The target is UDP-glucose 4-epimerase from Burkholderia.

Target sequence: MTLQGNIHERDWSVEVETRPCESGEFRCRVSVEHGTGAGRFHHTFEHSHAYPTEHEAMIEGLRAGMTWIELKMSQAFNV

Starting nanobody, numbered sequentially along the chain: QVKLEESGGGLVQAGRSLRLSCAASEHPSNAFVMGWFRQAPGKERESVAVIYNFIGRTSYADSVKGRFTISRDNAKKTLYLQMNSLKPEDTAVYYCAAVFYSEGDQASWGQGTQVTVSS

In silico complex, binder last:
Amino acid sequence: MTLQGNIHERDWSVEVETRPCESGEFRCRVSVEHGTGAGRFHHTFEHSHAYPTEHEAMIEGLRAGMTWIELKMSQAFNV
Amino acid sequence: QVKLEESGGGLVQAGRSLRLSCAASEHPSNAFVMGWFRQAPGKERESVAVIYNFIGRTSYADSVKGRFTISRDNAKKTLYLQMNSLKPEDTAVYYCAAVFYSEGDQASWGQGTQVTVSS
């Protein structure tokens, strides 16, 4: 737990926390939130890939979180 | 509620082109996703083309790949669908839709514009 990055908007957010692993590389945990009140949606996952630098892990975590929430929102088209 | 309004539909001969426009009351850059959808008589609504704003990619239905192009002009708050080499099978009501950041997981839909392709 050494570096944090986030993107926040009124009704959603993406948060990333990096951590070192045994290989000397870095992994990240991604948290996505969306919605308001009791219907607020939460999802947290570990990124499957480890990266050589902490900065790289953080950037790729943010990309993964944004990809996830954007694909989730596309389900609203219901097609 | 963000408003979307389609225009540019009409009757056109097969092999010709049309360009659909969708005017939005909010900047397209403030949406997660935007797209064009269509519904032919007696069929379910299907996606035609979608822009993923953050990913920066587009997706197309197999039946329109290479013929249709989705694009946007953020300054004009407009989403476009360029439809080339039109076929009778493209006849449908075309809808613009988007999921804006301000509207959560709810899609905004236009009223639709009729496209009729005659042989």

All structures and binding outcomes here are predicted by computation, and none has been measured.

What happens when the nanobody takes F54Q in CDR2, with D105L and A107V in CDR3? The design underperforms badly in silico against the starting sequence, which serves as the template. In the template, F54 lies against target R63 and M66, D105 against target M73, and A107 against target A76 and F77. The edited binder cannot be placed reliably. Losing the aromatic ring may matter, but the three edits cannot be separated.

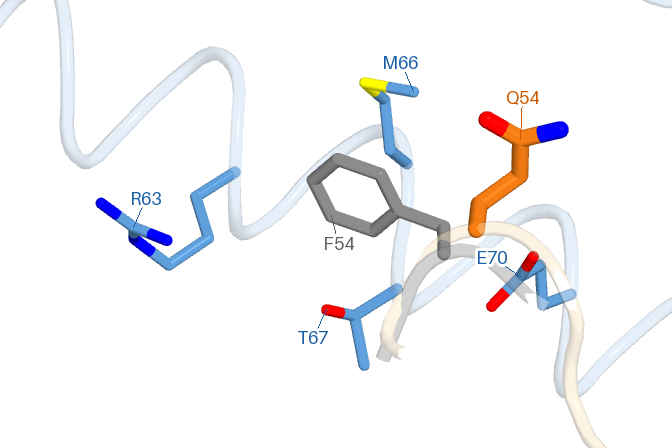
F54Q is shown near target R63, M66, T67 and E70, with the old side chain gray, the new one orange and target residues blue. Dashes in these pictures mark polar contacts in a single prediction; only those that persist from model to model count as bonds in the text.

How does leucine fare in CDR1 and CDR2, as F32L and I55L? The pair is predicted to be harmful. The binder's F32 spans target W12, I69, E70 and M73, while its I55 meets target T67 and L71. No dependable binding geometry emerges afterward. Leucine is still hydrophobic, but perhaps cannot cover the surface that a flat ring does.

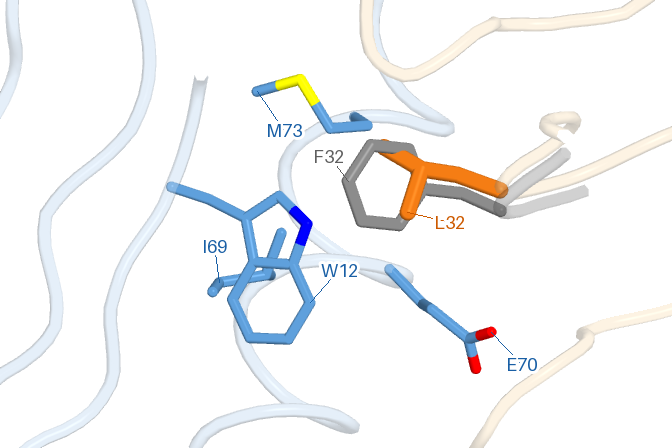
F32L is shown with target W12, I69, E70 and M73.

What about F54W, A97F and D105N together? They are computed to be strongly unfavorable. In the template, these positions touch target R63 and M66, F77, and M73, respectively. Two side chains grow, and crowding is plausible where the small A97 of CDR3 faces target F77, although the new complex is too uncertain to show it.

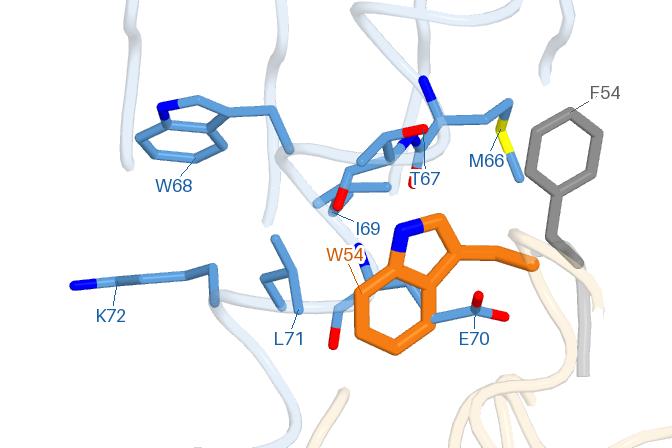
F54W is laid onto the template's pose beside target residues M66 through K72.

Do Y52L, Y101T and D105L change the picture? This combination is predicted to be severely deleterious. It removes two binder rings: Y52 in CDR2, which rests on target E70 and L71, and Y101 in CDR3, which meets target W12. It also makes the contact with target M73 nonpolar. With no trustworthy placement, the responsible edit remains unknown.

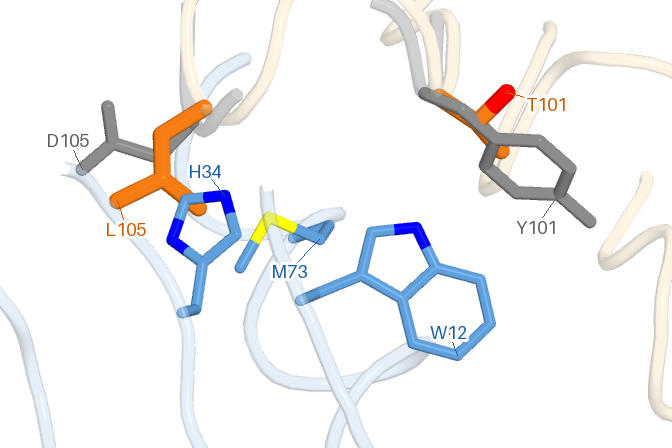
D105L and Y101T are overlaid on the template's pose near target W12, H34 and M73.

What comes of V33I in CDR1 paired with F54Y? The design underperforms in silico. The template sets V33 against target S74 and F77, and F54 against target R63 and M66. The edits add only a methyl group and a hydroxyl, yet the binding arrangement becomes uncertain, suggesting that at least one site is sensitive to small changes.

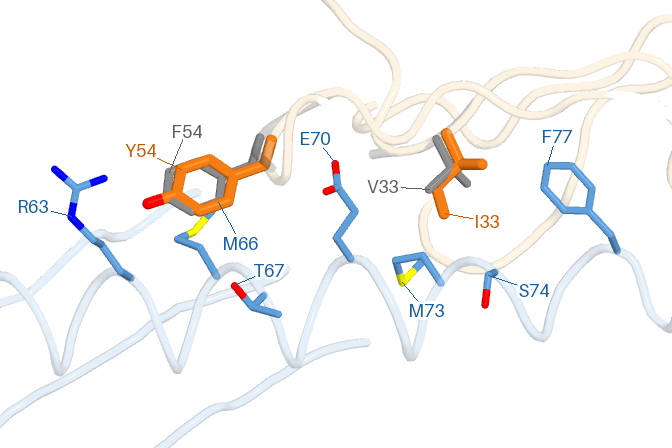
V33I and F54Y appear with target residues including R63, M66, S74 and F77.

How does the binder respond to V33S, I55R and G104S? The computed effect is highly unfavorable. Polar groups replace the hydrocarbon side chains that met target S74 and F77, and T67 and L71, while the binder's G104 had only grazed target H34 and M73. The new contacts are unresolved, but serine may be a poor partner for the ring of target F77.

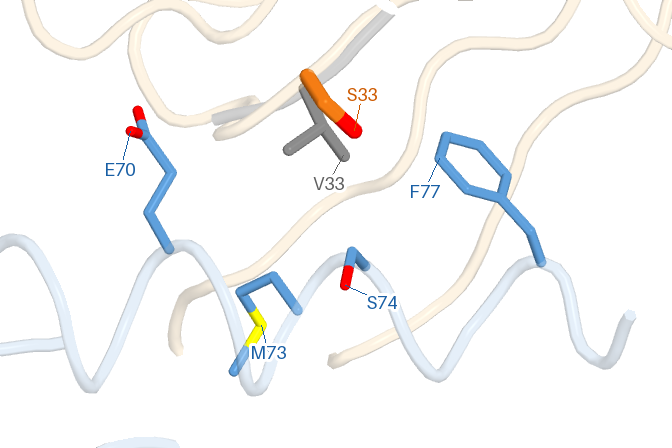
V33S is laid onto the template's pose near target E70, M73, S74 and F77.

Where do F32D and Y101F lead? They are predicted to be very harmful, and the binder finds no convincing position. Y101F preserves a ring where the template meets target W12. F32D seems the likelier cause, since it would put a negative charge among target W12, I69 and M73 and beside the acidic E70, but neither edit is tested alone.

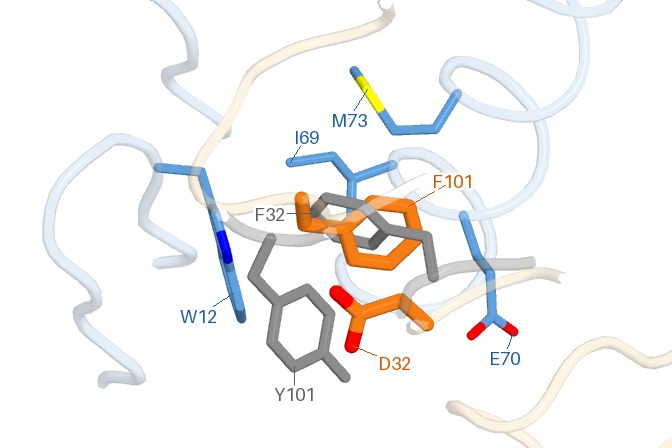
Y101F and F32D are superimposed on the template's pose with target W12, I69, E70 and M73.

What if V33L is combined with I55A? The result is computed to be unfavorable. L33 keeps valine's contacts with target S74 and F77 and also reaches M73. A55 retains the backbone hydrogen bond to target E70 but gives up isoleucine's contacts with T67 and L71. One reading is that alanine surrenders surface without offering a new interaction, though the larger L33 could also be at fault.

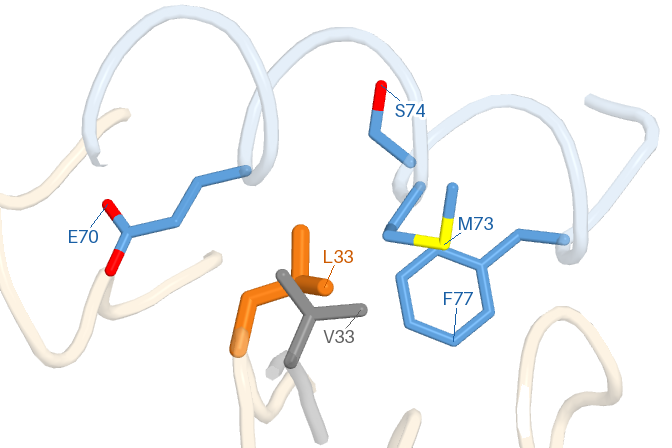
V33L is shown beside target E70, M73, S74 and F77.

How do V33A, I55P and D105S compare with the template? They underperform by a wide margin in silico, leaving the placement in doubt. Smaller side chains replace those that met target S74, F77 and M73. Proline also lacks a backbone NH, so if I55 donates its backbone hydrogen bond to target E70, P55 could not do the same.

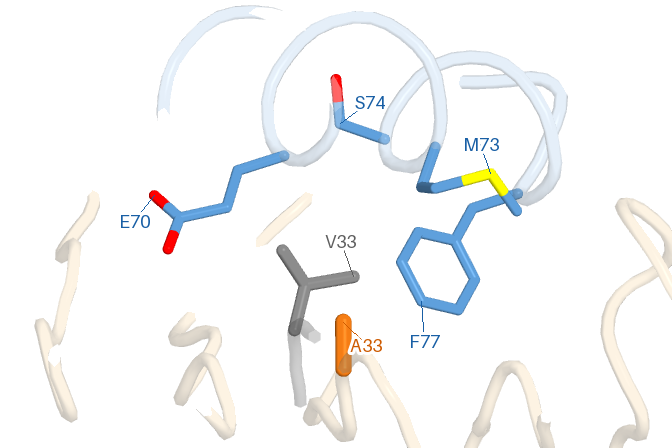
V33A is shown with target E70, M73, S74 and F77.

What is the effect of Y52E with G104Y? It is predicted to be strongly deleterious. The binder's Y52 lay against target E70 and L71, where a glutamate might be repelled by E70. Its G104, at the edge of target H34 and M73, trades flexibility for bulk. Either could matter, and no reliable complex is available to distinguish them.

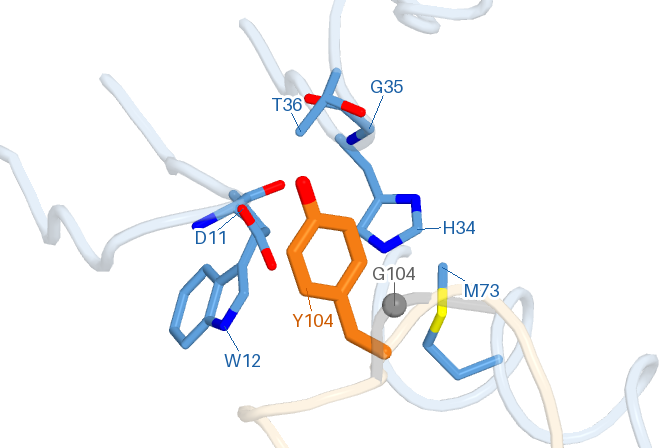
G104Y is laid onto the template's pose near target residues including W12, H34 and M73.

And tyrosine at two positions, V33Y and D105Y? This design is computed to be far less favorable than the template. Large rings replace the compact valine beside target S74 and F77 and the aspartate beside target M73. There may be too little room for them, although their actual contacts cannot be established.

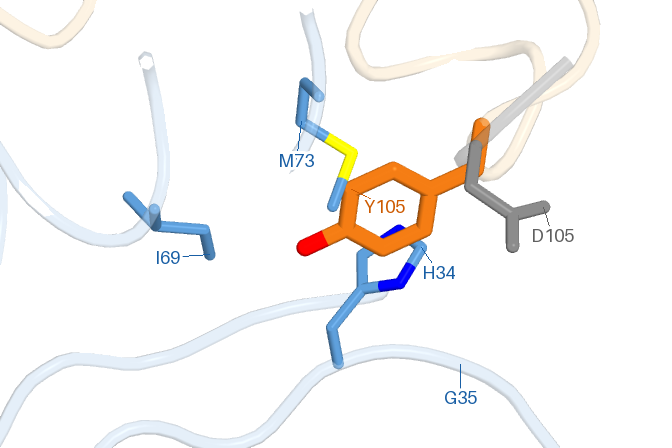
D105Y is overlaid on the template's pose with target H34, G35, I69 and M73.

What follows from F32N, V33L and I55Q? The set is predicted to be very harmful, with no settled binding mode. Amides replace the hydrophobic groups that covered target W12, I69 and M73, and T67 and L71, while the residue facing target F77 grows. Burying an amide without hydrogen bond partners is costly, which may contribute here.

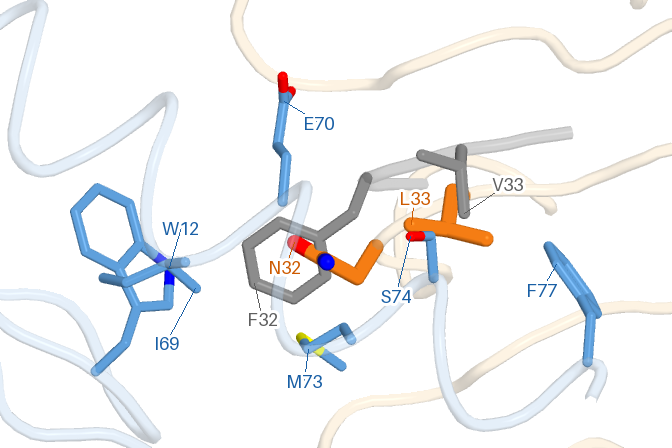
V33L and F32N appear with target W12, I69, E70, M73, S74 and F77.

How do N53Q, I55S and D105G turn out? The design outperforms the template in silico and takes its place, carrying all three edits forward. Q53 keeps a backbone hydrogen bond to target E70. S55 loses isoleucine's contacts with target T67 and L71, but retains its backbone bond to E70 and adds a side-chain one. G105 only skims target H34, M73 and A76, where aspartate had leaned on M73. Meanwhile, the binder's F54 gains contact with target W12 and E70. A hydroxyl suits a carboxylate, so S55 may help, but the credit belongs to the group.

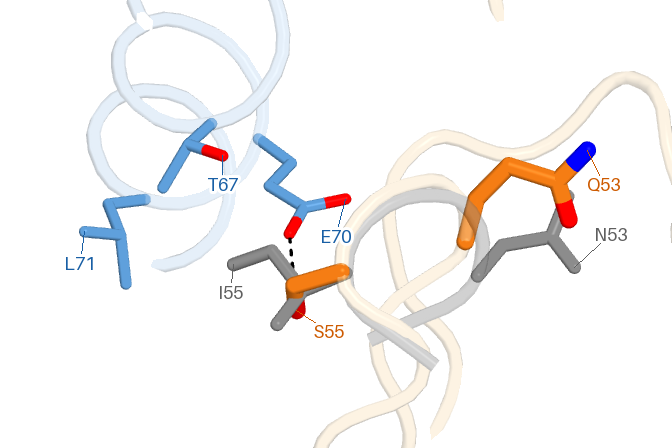
I55S and N53Q are shown with target T67, E70 and L71.

What do V33E, F54K and Y101V do to this new template? They are computed to be highly unfavorable. Charges replace the valine near target F77 and the ring lying on target W12, M66 and E70, while another partner of target W12 shrinks. The complex is poorly defined, but charged groups probably fit badly on these largely nonpolar surfaces.

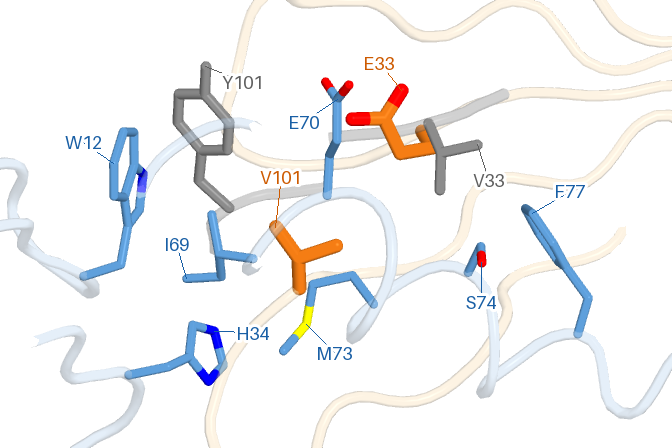
V33E and Y101V are laid onto the template's pose near target residues including W12, H34, S74 and F77.

What happens with F32R, V99P and G104R? The predicted effect is severely deleterious, and the binder shifts position. Whereas F32 engaged target W12, H34, I69, E70 and M73, R32 holds no consistent contact. R104 likewise loses glycine's faint touch on target H34. P99 still meets target M73 and F77, as valine did, and V33 gains target E70. The lost F32 contacts are the most visible explanation, though not an isolated one.

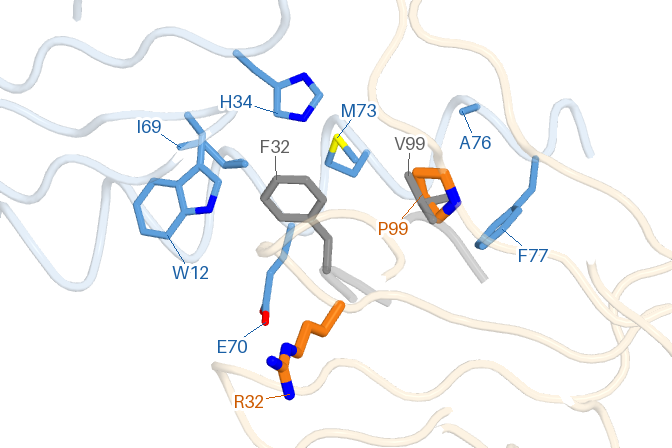
F32R and V99P are shown with target W12, H34, I69, E70, M73, A76 and F77.

How does P28F in CDR1 fare alongside Y101S? The pair is predicted to be beneficial, and both edits enter the template. Position 101 exchanges tyrosine's contact with target W12 for a backbone hydrogen bond to target H34, perhaps because the loop can settle differently. Elsewhere, V33 gains target M73 and F54 gains target I69, while Y52 loses target S74. Neither proline nor phenylalanine at 28 makes lasting contact, so the contacts do not explain any contribution from that edit.

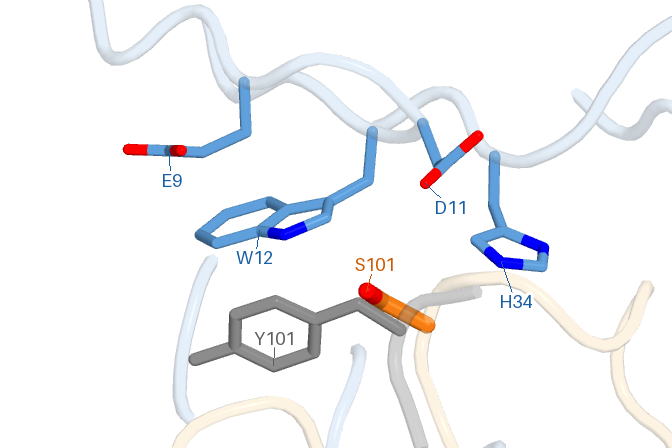
Y101S is shown near target E9, D11, W12 and H34.

What about F32S with S101N? This design underperforms the updated template in silico. S32 still reaches target E70 and M73 but loses W12, H34 and I69. N101 merely brushes target D11, W12 and H34, without the backbone hydrogen bond. Both changes plausibly loosen the modelled hold on the target's strands.

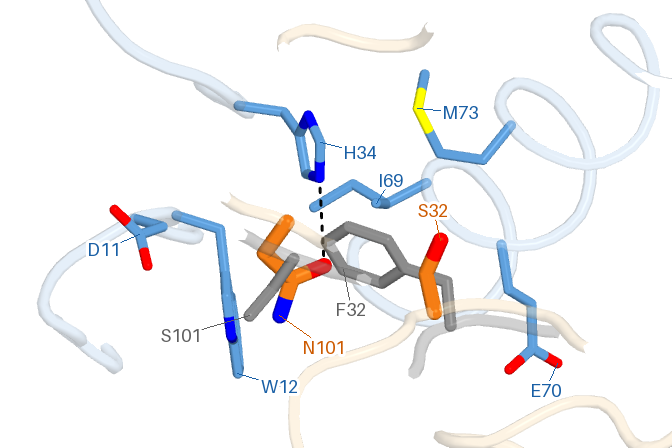
F32S and S101N appear with target D11, W12, H34, I69, E70 and M73.

What if Q53N and G105D restore two starting residues? The reversal is predicted to be harmful. N53 now has only a glancing contact with target E70, where Q53 made a backbone hydrogen bond. D105, like glycine, hardly engages target H34, M73 and A76. Because S55 stays in place, this suggests that Q53, G105 or both have value of their own.

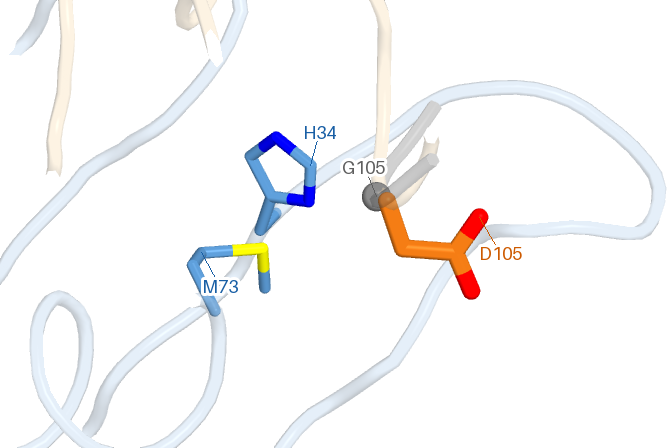
G105D is shown beside target H34 and M73.

How does the template take V33Y and S101G? The outcome is computed to be strongly unfavorable, and the binder's position becomes uncertain. V33 had nestled against target M73, S74 and F77, where tyrosine may be too large. Glycine could in principle keep the backbone bond that S101 makes to target H34, but might leave the loop too mobile.

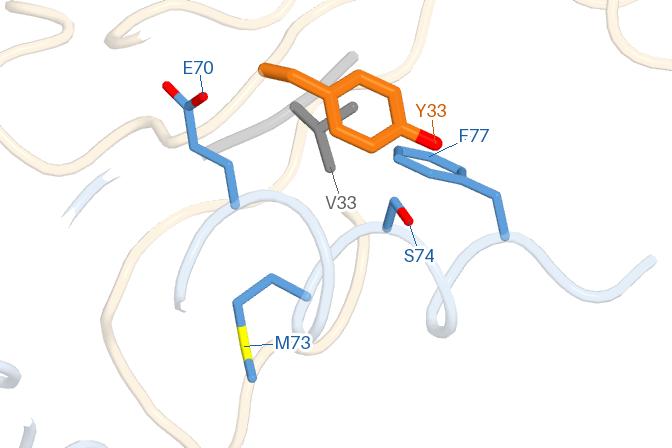
V33Y is shown with target E70, M73, S74 and F77.

The best design overall carries P28F, N53Q, I55S, Y101S and D105G. It far outperforms the starting nanobody in silico, and its interface is predicted with moderate confidence.

Final sequence: QVKLEESGGGLVQAGRSLRLSCAASEHFSNAFVMGWFRQAPGKERESVAVIYQFSGRTSYADSVKGRFTISRDNAKKTLYLQMNSLKPEDTAVYYCAAVFSSEGGQASWGQGTQVTVSS

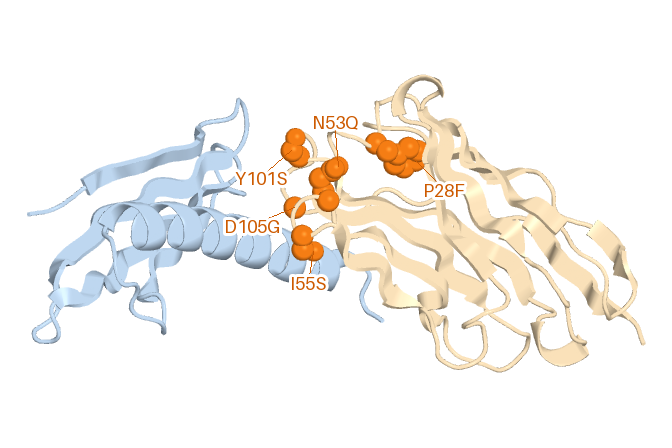
The whole final complex is shown with the target pale blue, the binder pale orange and the side chains that differ from the start as orange spheres.

The predictions favor a binder that covers the target's helical surface from M66 to F77 with hydrophobic groups while hydrogen bonding to its E70. Phenylalanines at binder positions 32 and 54 bridge that surface and target W12, and Y52 lies along target E70 and L71. The backbones of Q53, F54 and S55 bond to target E70, joined by the serine's hydroxyl. Target F77 is surrounded by the binder's compact V33, A97, V99 and A107 and its framework rings F37 and W109. In CDR3, the favored design has a small serine at 101, whose backbone bonds to target H34, and glycine at 105.

The predictions disfavor designs that replace the rings at 32, 52 or 54, especially with charged groups, that exchange valine at 33, or that put bulky residues at 97, 104 or 105. Since every design changes several residues at once, these preferences are firmer for the combinations than for any single edit.